Reshaping an antibody against a bacterial FeoB-type G domain

The target is a bacterial protein containing a FeoB-type G domain, a kind of GTP-binding module associated with ferrous iron uptake. The site spans several strands, their neighboring loops and the end of a helix, mixing nonpolar side chains with charged ones.

Target sequence: MNIVLVGNPNVGKSVIFNALTGKYVTVSNYPGTTVEVAKGVGKFSGHTLSVIDTPGVNSLTAHSEDEKVTKDILSRSDISAIVQVADSKNMKRSLLLTLELMELNIPLVLNLK

The starting binder is an antibody Fv: VH: EVQLQESGAELMKPGASVKISCKATGYNITSRIMEWIKQRPGHSLEWIGEIDASSGRTYYNEKVKGKVTFTADASSNTAYMQLSSLTSEDSAVYYCARKDDGFDYWGQGTTLTVSS VL: DIELTQSPATLSVTPGDSVSLSCRASQSIVLFLHWYQQKSHESPRLLIKYADDLLSGIPSRFSGSGSGTDFTLSINSVETEDFGVYFCQQTDFAYATFGGGTKLDIK

This is the structural model for those sequences.
Amino acid sequence: MNIVLVGNPNVGKSVIFNALTGKYVTVSNYPGTTVEVAKGVGKFSGHTLSVIDTPGVNSLTAHSEDEKVTKDILSRSDISAIVQVADSKNMKRSLLLTLELMELNIPLVLNLK
Amino acid sequence: EVQLQESGAELMKPGASVKISCKATGYNITSRIMEWIKQRPGHSLEWIGEIDASSGRTYYNEKVKGKVTFTADASSNTAYMQLSSLTSEDSAVYYCARKDDGFDYWGQGTTLTVSS
Amino acid sequence: DIELTQSPATLSVTPGDSVSLSCRASQSIVLFLHWYQQKSHESPRLLIKYADDLLSGIPSRFSGSGSGTDFTLSINSVETEDFGVYFCQQTDFAYATFGGGTKLDIK
């Protein structure tokens, strides 16, 4: 089961990532890019999750390398669900990203901090 | 039940091309990544690459770039691997496999023999 | 590129013996390590995913352990149907590597 974390820059997405994965984390460049992507494994009550921590992005328009990588990851057919980490202090920015993620037809969980 | 049925054994001459098929039943090939693996007799498994049939995106092992081309046909639920400019080093069993965390379902293998 | 080194290359045992098969990665792969069994003239079969997560239908005498660079597949009380070759595999984005295999033979 592959879970992708998405969120605006600086929303504390790494805190949620660490809570899901603990010590089982590695970082590598996304294929064909210099963009670093963290991956980890979380184990919960007999379930094993692969967790991908994408770069922080404000949109999926693919204007930056980070946006291109995030959009590319989300386009993979092996993604099971998206967890959006959102900052309750900046809801407009977070909800604009939420609307773009909802168009992807992938199960979406919104985590408010 | 998920099954991957590969095309039958091939006997080919050097310099020819061959296209191996992998027909999936029990799931839609656009919902998972399809993997291709080579195994020469007495050797380990060698990852050749993968195709995401939903987008047509492919990734190849650097060692086989220019030799191998992956395609997929969603309407027939079938993935394909084409090998070109065959040599005796291409003689092997070729597997397709579905990726779902590990490679959870494998085709039965296609034996390719390249001889003069 | 990540290299996976399996040892021993061949292990000869009597049914009822307990064995451990080693897989070492050239750099940390965390828990992105899977184990396969291949019997003679058959396709590989996935046994364990993510180092220690046993697939449904695989006998409980199989177990996996390890993280980072060192991984172990254990078989408690080998049965006759367990003979064959065992492969470890790492996976990453659009990339996978197999180990060289360990052949489990009857003594």
């Amino acid at each position: 089961m592959n879970i992708v974390l998405v969120g605006n820059p600086n929303v504390g997405k790494s805190v949620i990532f660490n809570a899901l994965t603990g010590k089982y984390v590695t970082v590598s460049n996304y294929p064909g890019t210099t963009v670093e992507v963290a991956k980890g494994v979380g184990k919960f009550s007999g379930h094993t999750l692969s967790v991908i921590d994408t770069p922080g992005v404000n949109s999926l328009t693919a204007h930056s390398e980070d946006e291109k990588v995030t959009k590319d990851i989300l386009s993979r057919s092996d993604i099971s669900a998206i967890v959006q980490v959102a900052d309750s202090k900046n809801m407009k920015r977070s909800l604009l990203l939420t609307l773009e993620l909802m168009e992807l037809n992938i199960p979406l969980v919104l985590n408010l901090k | 039940e998920v099954q991957l049925q590969e095309s039958g054994a091939e006997l080919m001459k050097p310099g020819a091309s061959v296209k191996i098929s992998c027909k999936a039943t029990g799931y839609n090939i656009t919902s998972r990544i399809m993997e291709w693996i080579k195994q020469r007799p007495g050797h380990s498994l060698e990852w050749i690459g993968e195709i995401d049939a939903s987008s047509g995106r492919t990734y190849y092992n650097e060692k086989v770039k220019g030799k191998v081309t992956f395609t997929a046909d969603a309407s027939s639920n079938t993935a394909y691997m084409q090998l070109s400019s065959l040599t005796s080093e291409d003689s092997a069993v070729y597997y397709c496999a579905r990726k779902d965390d590990g490679f959870d379902y494998w085709g039965q293998g296609t034996t390719l023999t390249v001889s003069s | 590129d990540i290299e996976l080194t399996q040892s021993p290359a061949t292990l000869s045992v009597t049914p009822g013996d307990s064995v451990s098969l080693s897989c070492r990665a050239s750099q940390s792969i965390v828990l992105f390590l899977h184990w396969y069994q291949q019997k003679s003239h058959e396709s590989p079969r996935l046994l364990i995913k993510y180092a220690d997560d046993l697939l449904s239908g695989i006998p409980s005498r199989f177990s996996g352990s390890g993280s980072g660079t060192d991984f172990t597949l254990s078989i408690n009380s080998v049965e006759t149907e367990d003979f064959g070759v065992y492969f470890c595999q790492q996976t990453d984005f659009a990339y996978a590597t197999f180990g060289g295999g360990t052949k489990l033979d009857i003594k």

H: and L: mark the binder's heavy and light chains, and residues without a prefix belong to the target. Numbering runs sequentially along each chain and follows no antibody scheme. All structures and outcomes here are computed, and none has been measured. Each step changes the best design so far, called the parent, and is judged against it.

The first step is H:D52N + L:F93S. H:Asp52, in CDR-H2, hydrogen bonds to Ser77, while L:Phe93, in CDR-L3, rests against Tyr30, Pro31, Val37, Lys39 and Ile52. The pair is predicted to diminish binding and is dropped. The asparagine only grazes Ser77, the serine finds no stable partner, and H:Arg57 loses its salt bridge to Asp72. Uncovering a largely nonpolar patch is a likely cost, though either change could contribute.

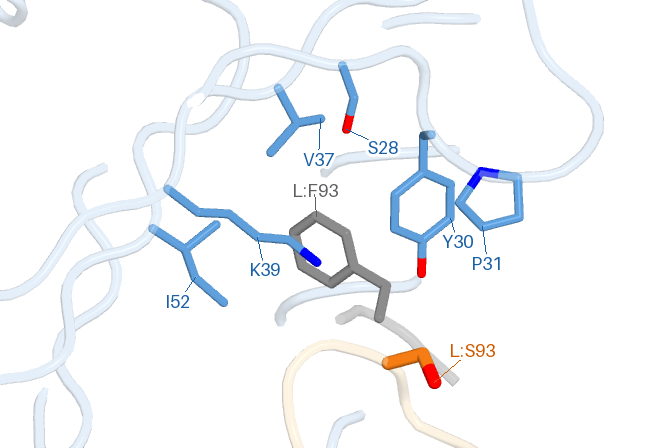
L:F93S beside Tyr30, Pro31, Val37 and Ile52, with the old side chain gray, the new one orange and target residues blue. Here and below, any dashes link polar atoms that lie close in one sampled model; a bond that most other predictions lack is treated as absent in the text.

L:F93E puts a carboxylate in place of that same ring, whose neighbors include the positively charged Lys39. It is predicted to diminish binding sharply. The model cannot place this variant reliably, so there are no new contacts to read. Burying a charge among nonpolar side chains probably costs more than a nearby lysine can repay.

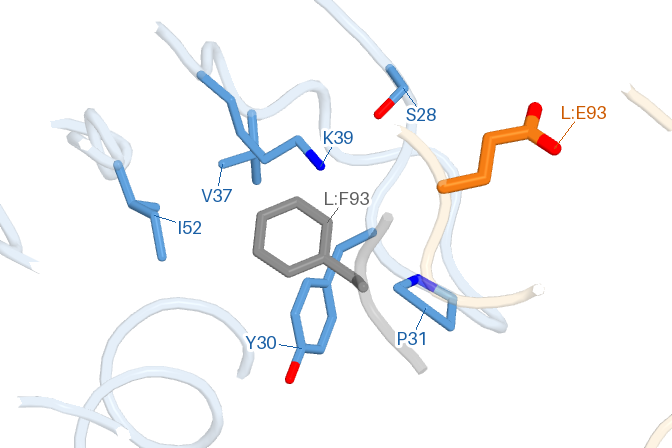
L:F93E, laid onto the parent's pose, with Tyr30, Pro31, Val37, Lys39 and Ile52.

In L:D52S + L:A94G, the CDR-L2 aspartate being replaced forms a salt bridge with Lys43, and the CDR-L3 alanine brushes Pro31 and Arg76. Predicted binding is about the same, so the parent stays. L:Ser52 hydrogen bonds to Lys43 and L:Asp53 takes over the salt bridge, which may explain the even trade.

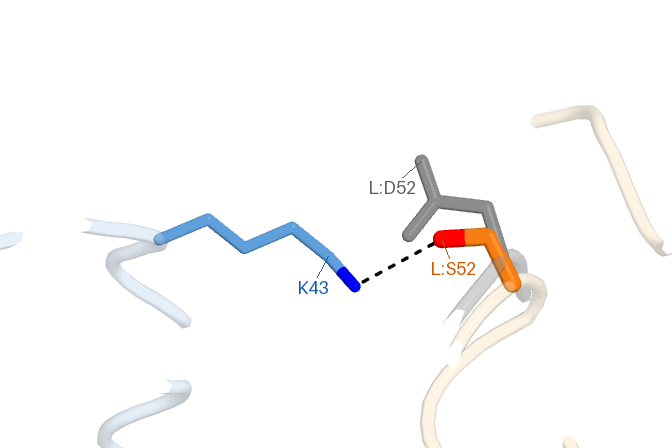
L:D52S next to Lys43.

L:D52E + L:D53Y changes both of those aspartates, the first paired with Lys43 and the second hydrogen bonded to Thr48. The model predicts diminished binding. The longer glutamate hardly engages Lys43, the tyrosine lies against Lys43 and Thr48, and L:Tyr50 loses contact with Ser50. Added bulk seems a poor substitute for short polar links here.

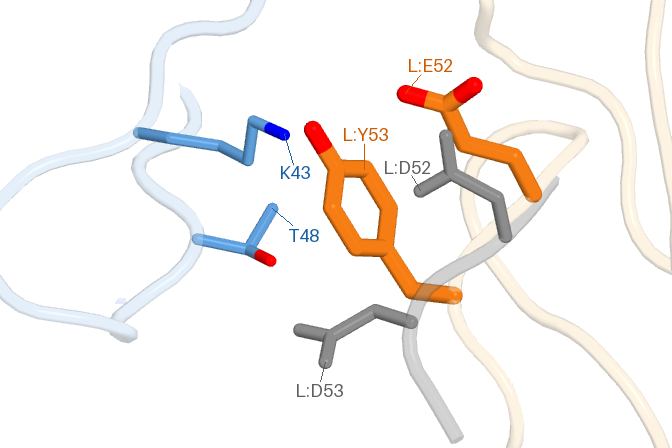
L:D52E + L:D53Y with Lys43 and Thr48.

H:Y59W enlarges a CDR-H2 ring that only skims Tyr30, Pro31 and Asp72. Binding is predicted to hold steady, and the change is not kept. The tryptophan merely brushes Arg76, so its extra surface apparently goes unused.

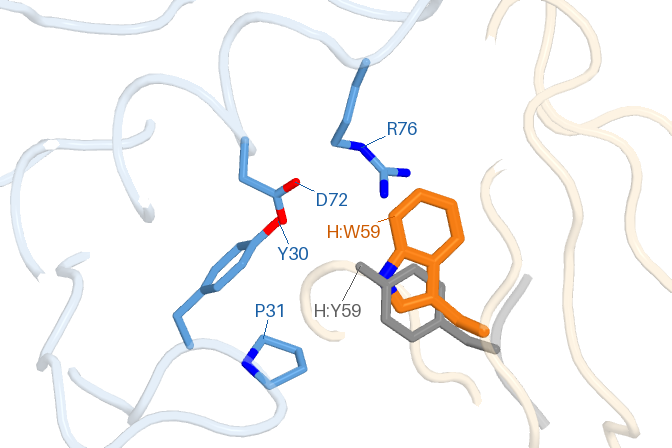
H:Y59W near Tyr30, Pro31, Asp72 and Arg76.

L:L31Y replaces a CDR-L1 leucine that sits against Tyr24 and Val41. This also leaves predicted binding about level, and the leucine stays. The tyrosine keeps both neighbors and reaches Lys43, while L:Ser67 and L:Gly68 meet Tyr24. Why these additions bring no gain is unclear.

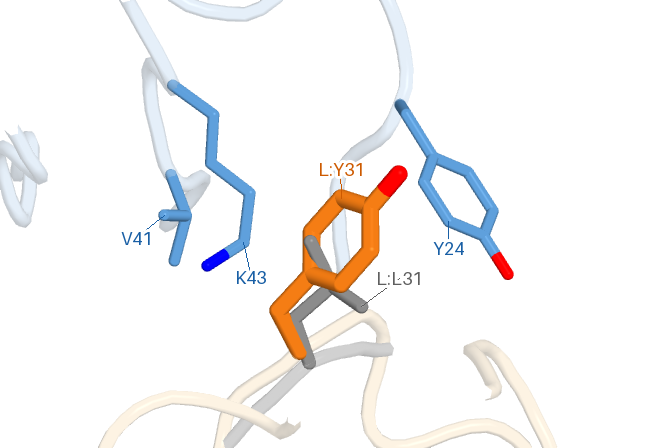
L:L31Y with Tyr24, Val41 and Lys43.

Next comes H:D52N + H:Y59W + L:F32Y. The aspartate bonds to Ser77, the tyrosine makes only glancing contacts, and L:Phe32, in CDR-L1, lies across Lys39, Gly40 and Val41. The combination is predicted to boost binding and becomes the parent. L:Tyr32 keeps the ring's contacts and adds hydrogen bonds to Ser50 and the Gly40 backbone. H:Asn52 bonds to the Ser75 backbone, and H:Trp59 remains peripheral. A hydroxyl that finds partners without disturbing its ring is an attractive explanation, but the three changes share the credit.

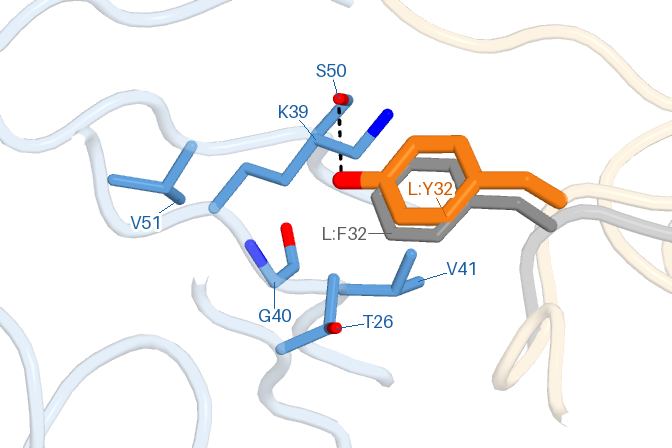
L:F32Y with Lys39, Gly40, Val41 and Ser50.

L:F93S now comes alone, on a parent whose phenylalanine covers Tyr30, Pro31, Val37 and Ile52. It is predicted to diminish binding greatly. Serine holds no lasting contact, and the heavy chain loses both the H:Glu50 salt bridge to Arg76 and the H:Asn52 bond to Ser75. This isolates the cost of the serine swap and suggests that the ring also steadies the rest of the interface.

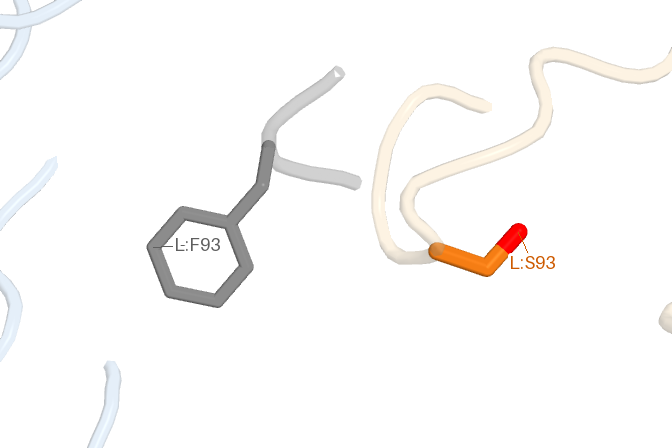
L:F93S, with the parent laid onto the new pose and no target residue close enough to draw.

H:N52L + L:Y50L + L:D52N replaces the asparagine bonded to Ser75, a CDR-L2 tyrosine lying over Val41, Thr48 and Ser50, and the aspartate paired with Lys43. Together they are predicted to diminish binding substantially. H:Leu52 has no side chain group to hydrogen bond with, L:Leu50 keeps only Thr48, and L:Asn52 offers Lys43 a neutral hydrogen bond. The two leucines look the likelier culprits, since an earlier variant tolerates a neutral residue at L:52.

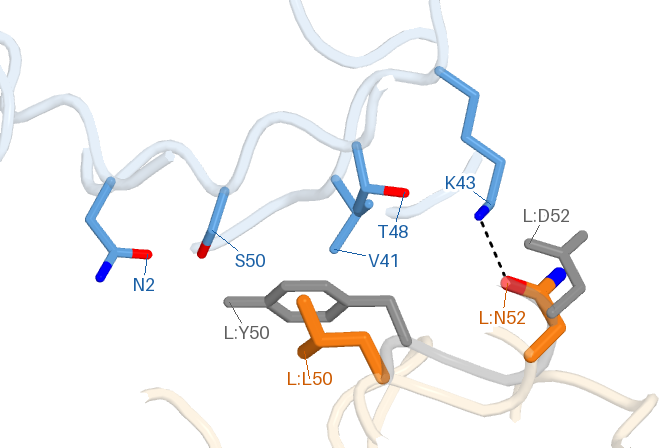
L:Y50L + L:D52N with Asn2, Val41, Lys43, Thr48 and Ser50.

H:D101A trims a CDR-H3 aspartate that hydrogen bonds to the Met1 backbone. The prediction is essentially unchanged binding, so the aspartate remains. Alanine makes no steady contact, and elsewhere L:Tyr95 meets Pro31. A bond to the end of a chain, which is often mobile, may be worth little.

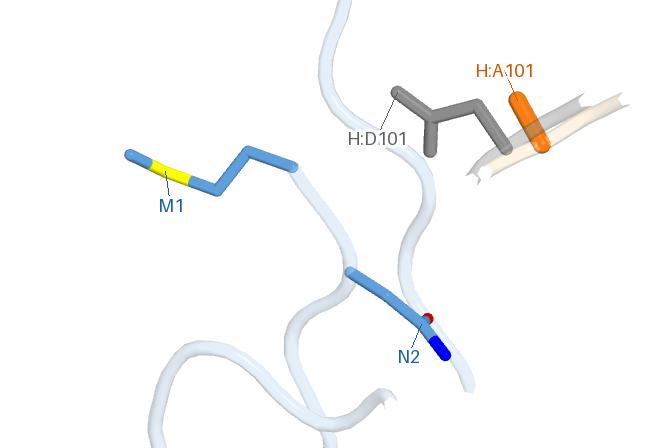
H:D101A near Met1 and Asn2.

H:S31T + L:F93S alters a CDR-H1 serine at the fringe of Ser77 and Asp78, along with the ring on the Pro31 patch. Predicted binding is again greatly diminished. The threonine stays at the fringe, and L:Ser93 only grazes Lys39. Losing the phenylalanine is probably enough to explain this, given its effect alone.

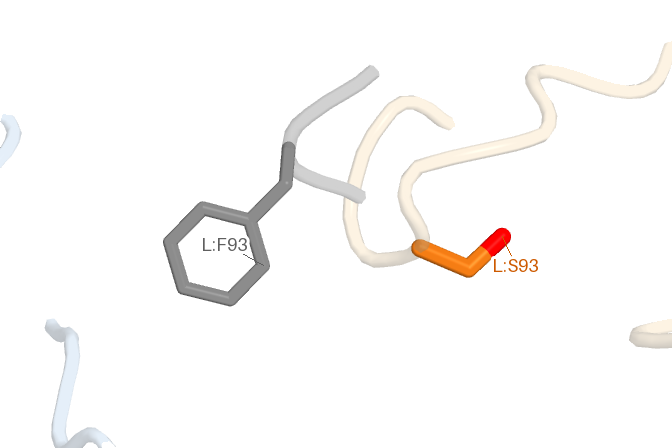
L:F93S, with the parent laid onto the new pose and the target too distant for any residue to be drawn.

In H:R32G + L:Y32F, the outgoing CDR-H1 arginine bonds to Ser77 through its backbone, and the tyrosine bonds to Gly40 and Ser50. The pair is predicted to diminish binding steeply. L:Phe32 still covers Lys39, Gly40 and Val41 but makes neither hydrogen bond, and H:Gly32 loses the bond to Ser77. This fits a useful role for the hydroxyl, although glycine may also loosen its loop.

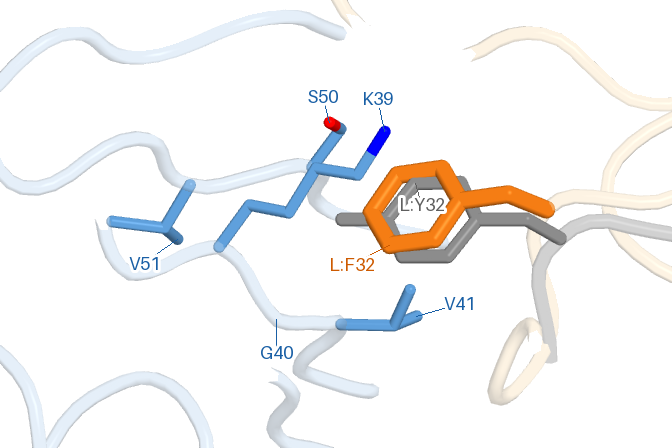
L:Y32F with Lys39, Gly40, Val41 and Ser50.

L:Y32P + L:F93I replaces two rings at once, one lying along Lys39 to Val41 and the other on the Pro31 patch. Binding is predicted to be much diminished, and no dependable pose emerges. Proline cannot supply tyrosine's reach or hydroxyl, and branched isoleucine may fit poorly where a flat ring sat, but their effects cannot be separated.

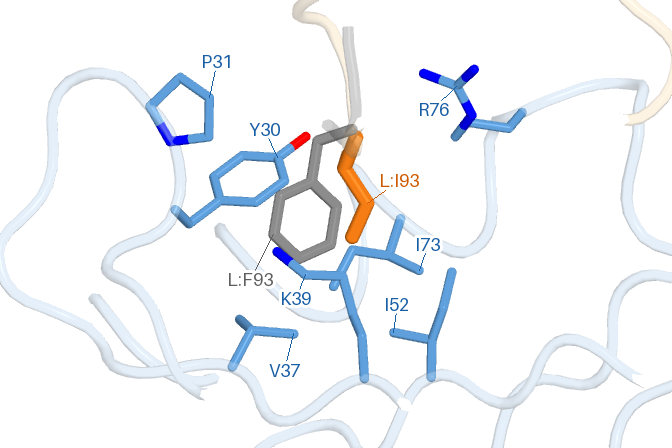
L:F93I with Tyr30, Pro31, Val37, Lys39 and Ile52.

H:I33A shortens a CDR-H1 isoleucine that presses against Asp78. This single change is predicted to boost binding and is carried forward. The backbone of H:Ala33 hydrogen bonds to Ser77, H:Asn52 gains contact with that serine, and H:Trp59 now bonds to Asp72 and leans on Ser75. A bulky nonpolar group is a poor neighbor for a carboxylate, and removing it plausibly lets the heavy chain settle closer.

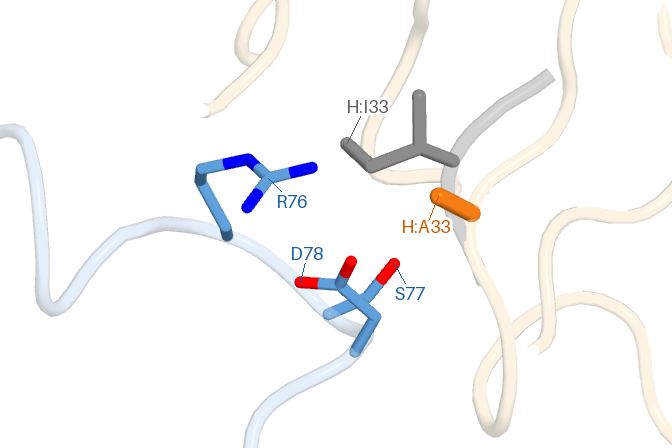
H:I33A beside Arg76, Ser77 and Asp78.

L:L31V + L:Y32Q changes the leucine on Tyr24 and Val41 and the adjacent tyrosine bonded to Gly40 and Ser50. The model predicts heavily diminished binding. Valine keeps the leucine's partners, but glutamine only brushes Val41, and L:Tyr50 lets go of Asn2 and Ser50. The glutamine is the stronger suspect: it can hydrogen bond, but has no ring to hold it against the strand.

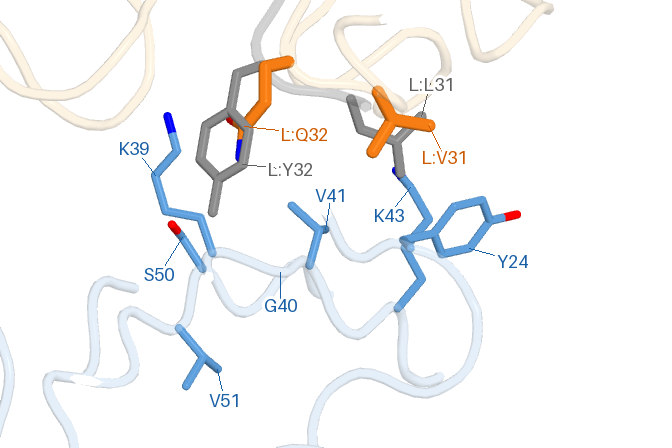
L:L31V + L:Y32Q with Tyr24, Lys39, Gly40, Val41 and Ser50.

L:D52S + L:A94G returns on the current parent, where the aspartate still pairs with Lys43 and the alanine skims Arg76. This time it is predicted to boost binding, and both changes are kept. L:Ser52 again hydrogen bonds to Lys43, and L:Gly94 stays marginal. Elsewhere, L:Leu31 reaches Lys43, H:Glu50 rests against Arg76, and H:Lys99 forms a salt bridge with Asp78. The room left by H:I33A may permit that bridge, which would help explain why the same pair fares differently on a different parent.

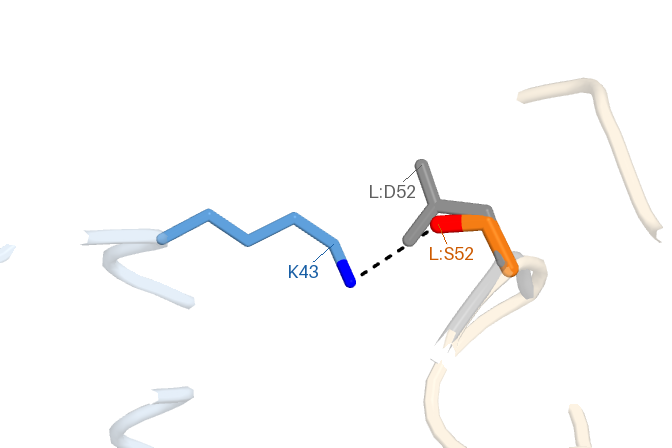
L:D52S beside Lys43.

L:V30A + L:T91L changes a CDR-L1 valine touching Tyr24, Val25 and Thr26, and a CDR-L3 threonine with little hold on Lys39. The step is predicted to boost binding and gives a new parent. L:Ala30 keeps Val25 and Thr26, while the backbones of L:Ser28 and L:Leu91 hydrogen bond to Thr26 and Lys39, respectively. Both new bonds use the binder's main chain, which hints at better-seated loops, though neither change is tested alone.

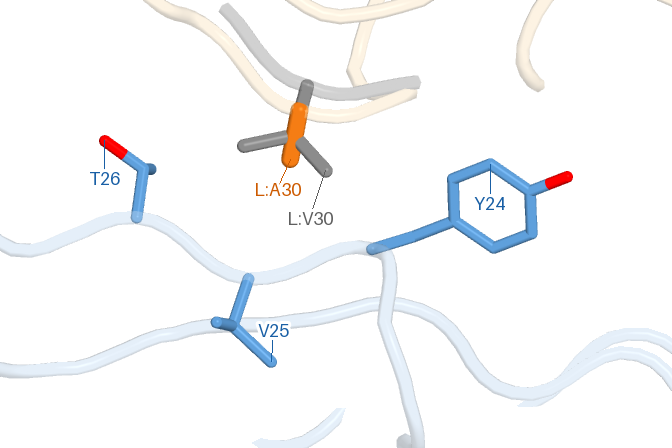
L:V30A with Tyr24, Val25 and Thr26.

That design is the best overall, with a confidently modeled interface and predicted binding far above that of the start. It carries H:I33A + H:D52N + H:Y59W + L:V30A + L:F32Y + L:D52S + L:T91L + L:A94G.

Final sequence: VH: EVQLQESGAELMKPGASVKISCKATGYNITSRAMEWIKQRPGHSLEWIGEINASSGRTWYNEKVKGKVTFTADASSNTAYMQLSSLTSEDSAVYYCARKDDGFDYWGQGTTLTVSS VL: DIELTQSPATLSVTPGDSVSLSCRASQSIALYLHWYQQKSHESPRLLIKYASDLLSGIPSRFSGSGSGTDFTLSINSVETEDFGVYFCQQLDFGYATFGGGTKLDIK

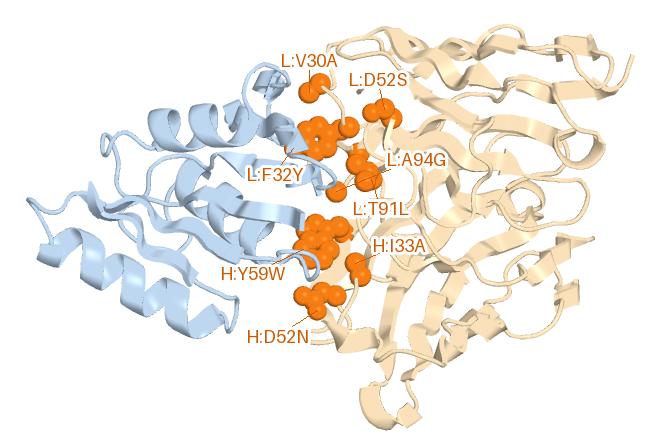
The final complex, with the target pale blue, the binder pale orange and side chains that differ from the start as orange spheres.

For this target, the predictions favor an interface built on light-chain aromatic rings. The clearest case is phenylalanine at L:93, covering Tyr30, Pro31, Val37 and Ile52, where serine or glutamate alone is very costly. Tyrosine is favored at L:32, with its ring on Lys39 to Val41 and hydrogen bonds to Gly40 and Ser50, and at L:50, over Val41, Thr48 and Ser50. The evidence for both tyrosines comes from combined changes.

Around those rings, the models prefer a close fit with matched polar groups. Lys43 is well served by serine at L:52 and aspartate at L:53, and Lys39 pairs with L:Asp92. Small residues suit H:33 and, less certainly, L:30. The stretch from Asp72 to Asp78 takes hydrogen bonds and salt bridges from H:Glu50, H:Asn52, H:Arg57, H:Trp59 and H:Lys99, while L:31 and H:101 tolerate the swaps tried. The things to avoid are stripping the light-chain rings, putting a charge on the Pro31 patch, enlarging both residues beside Lys43, and crowding Asp78 with nonpolar bulk.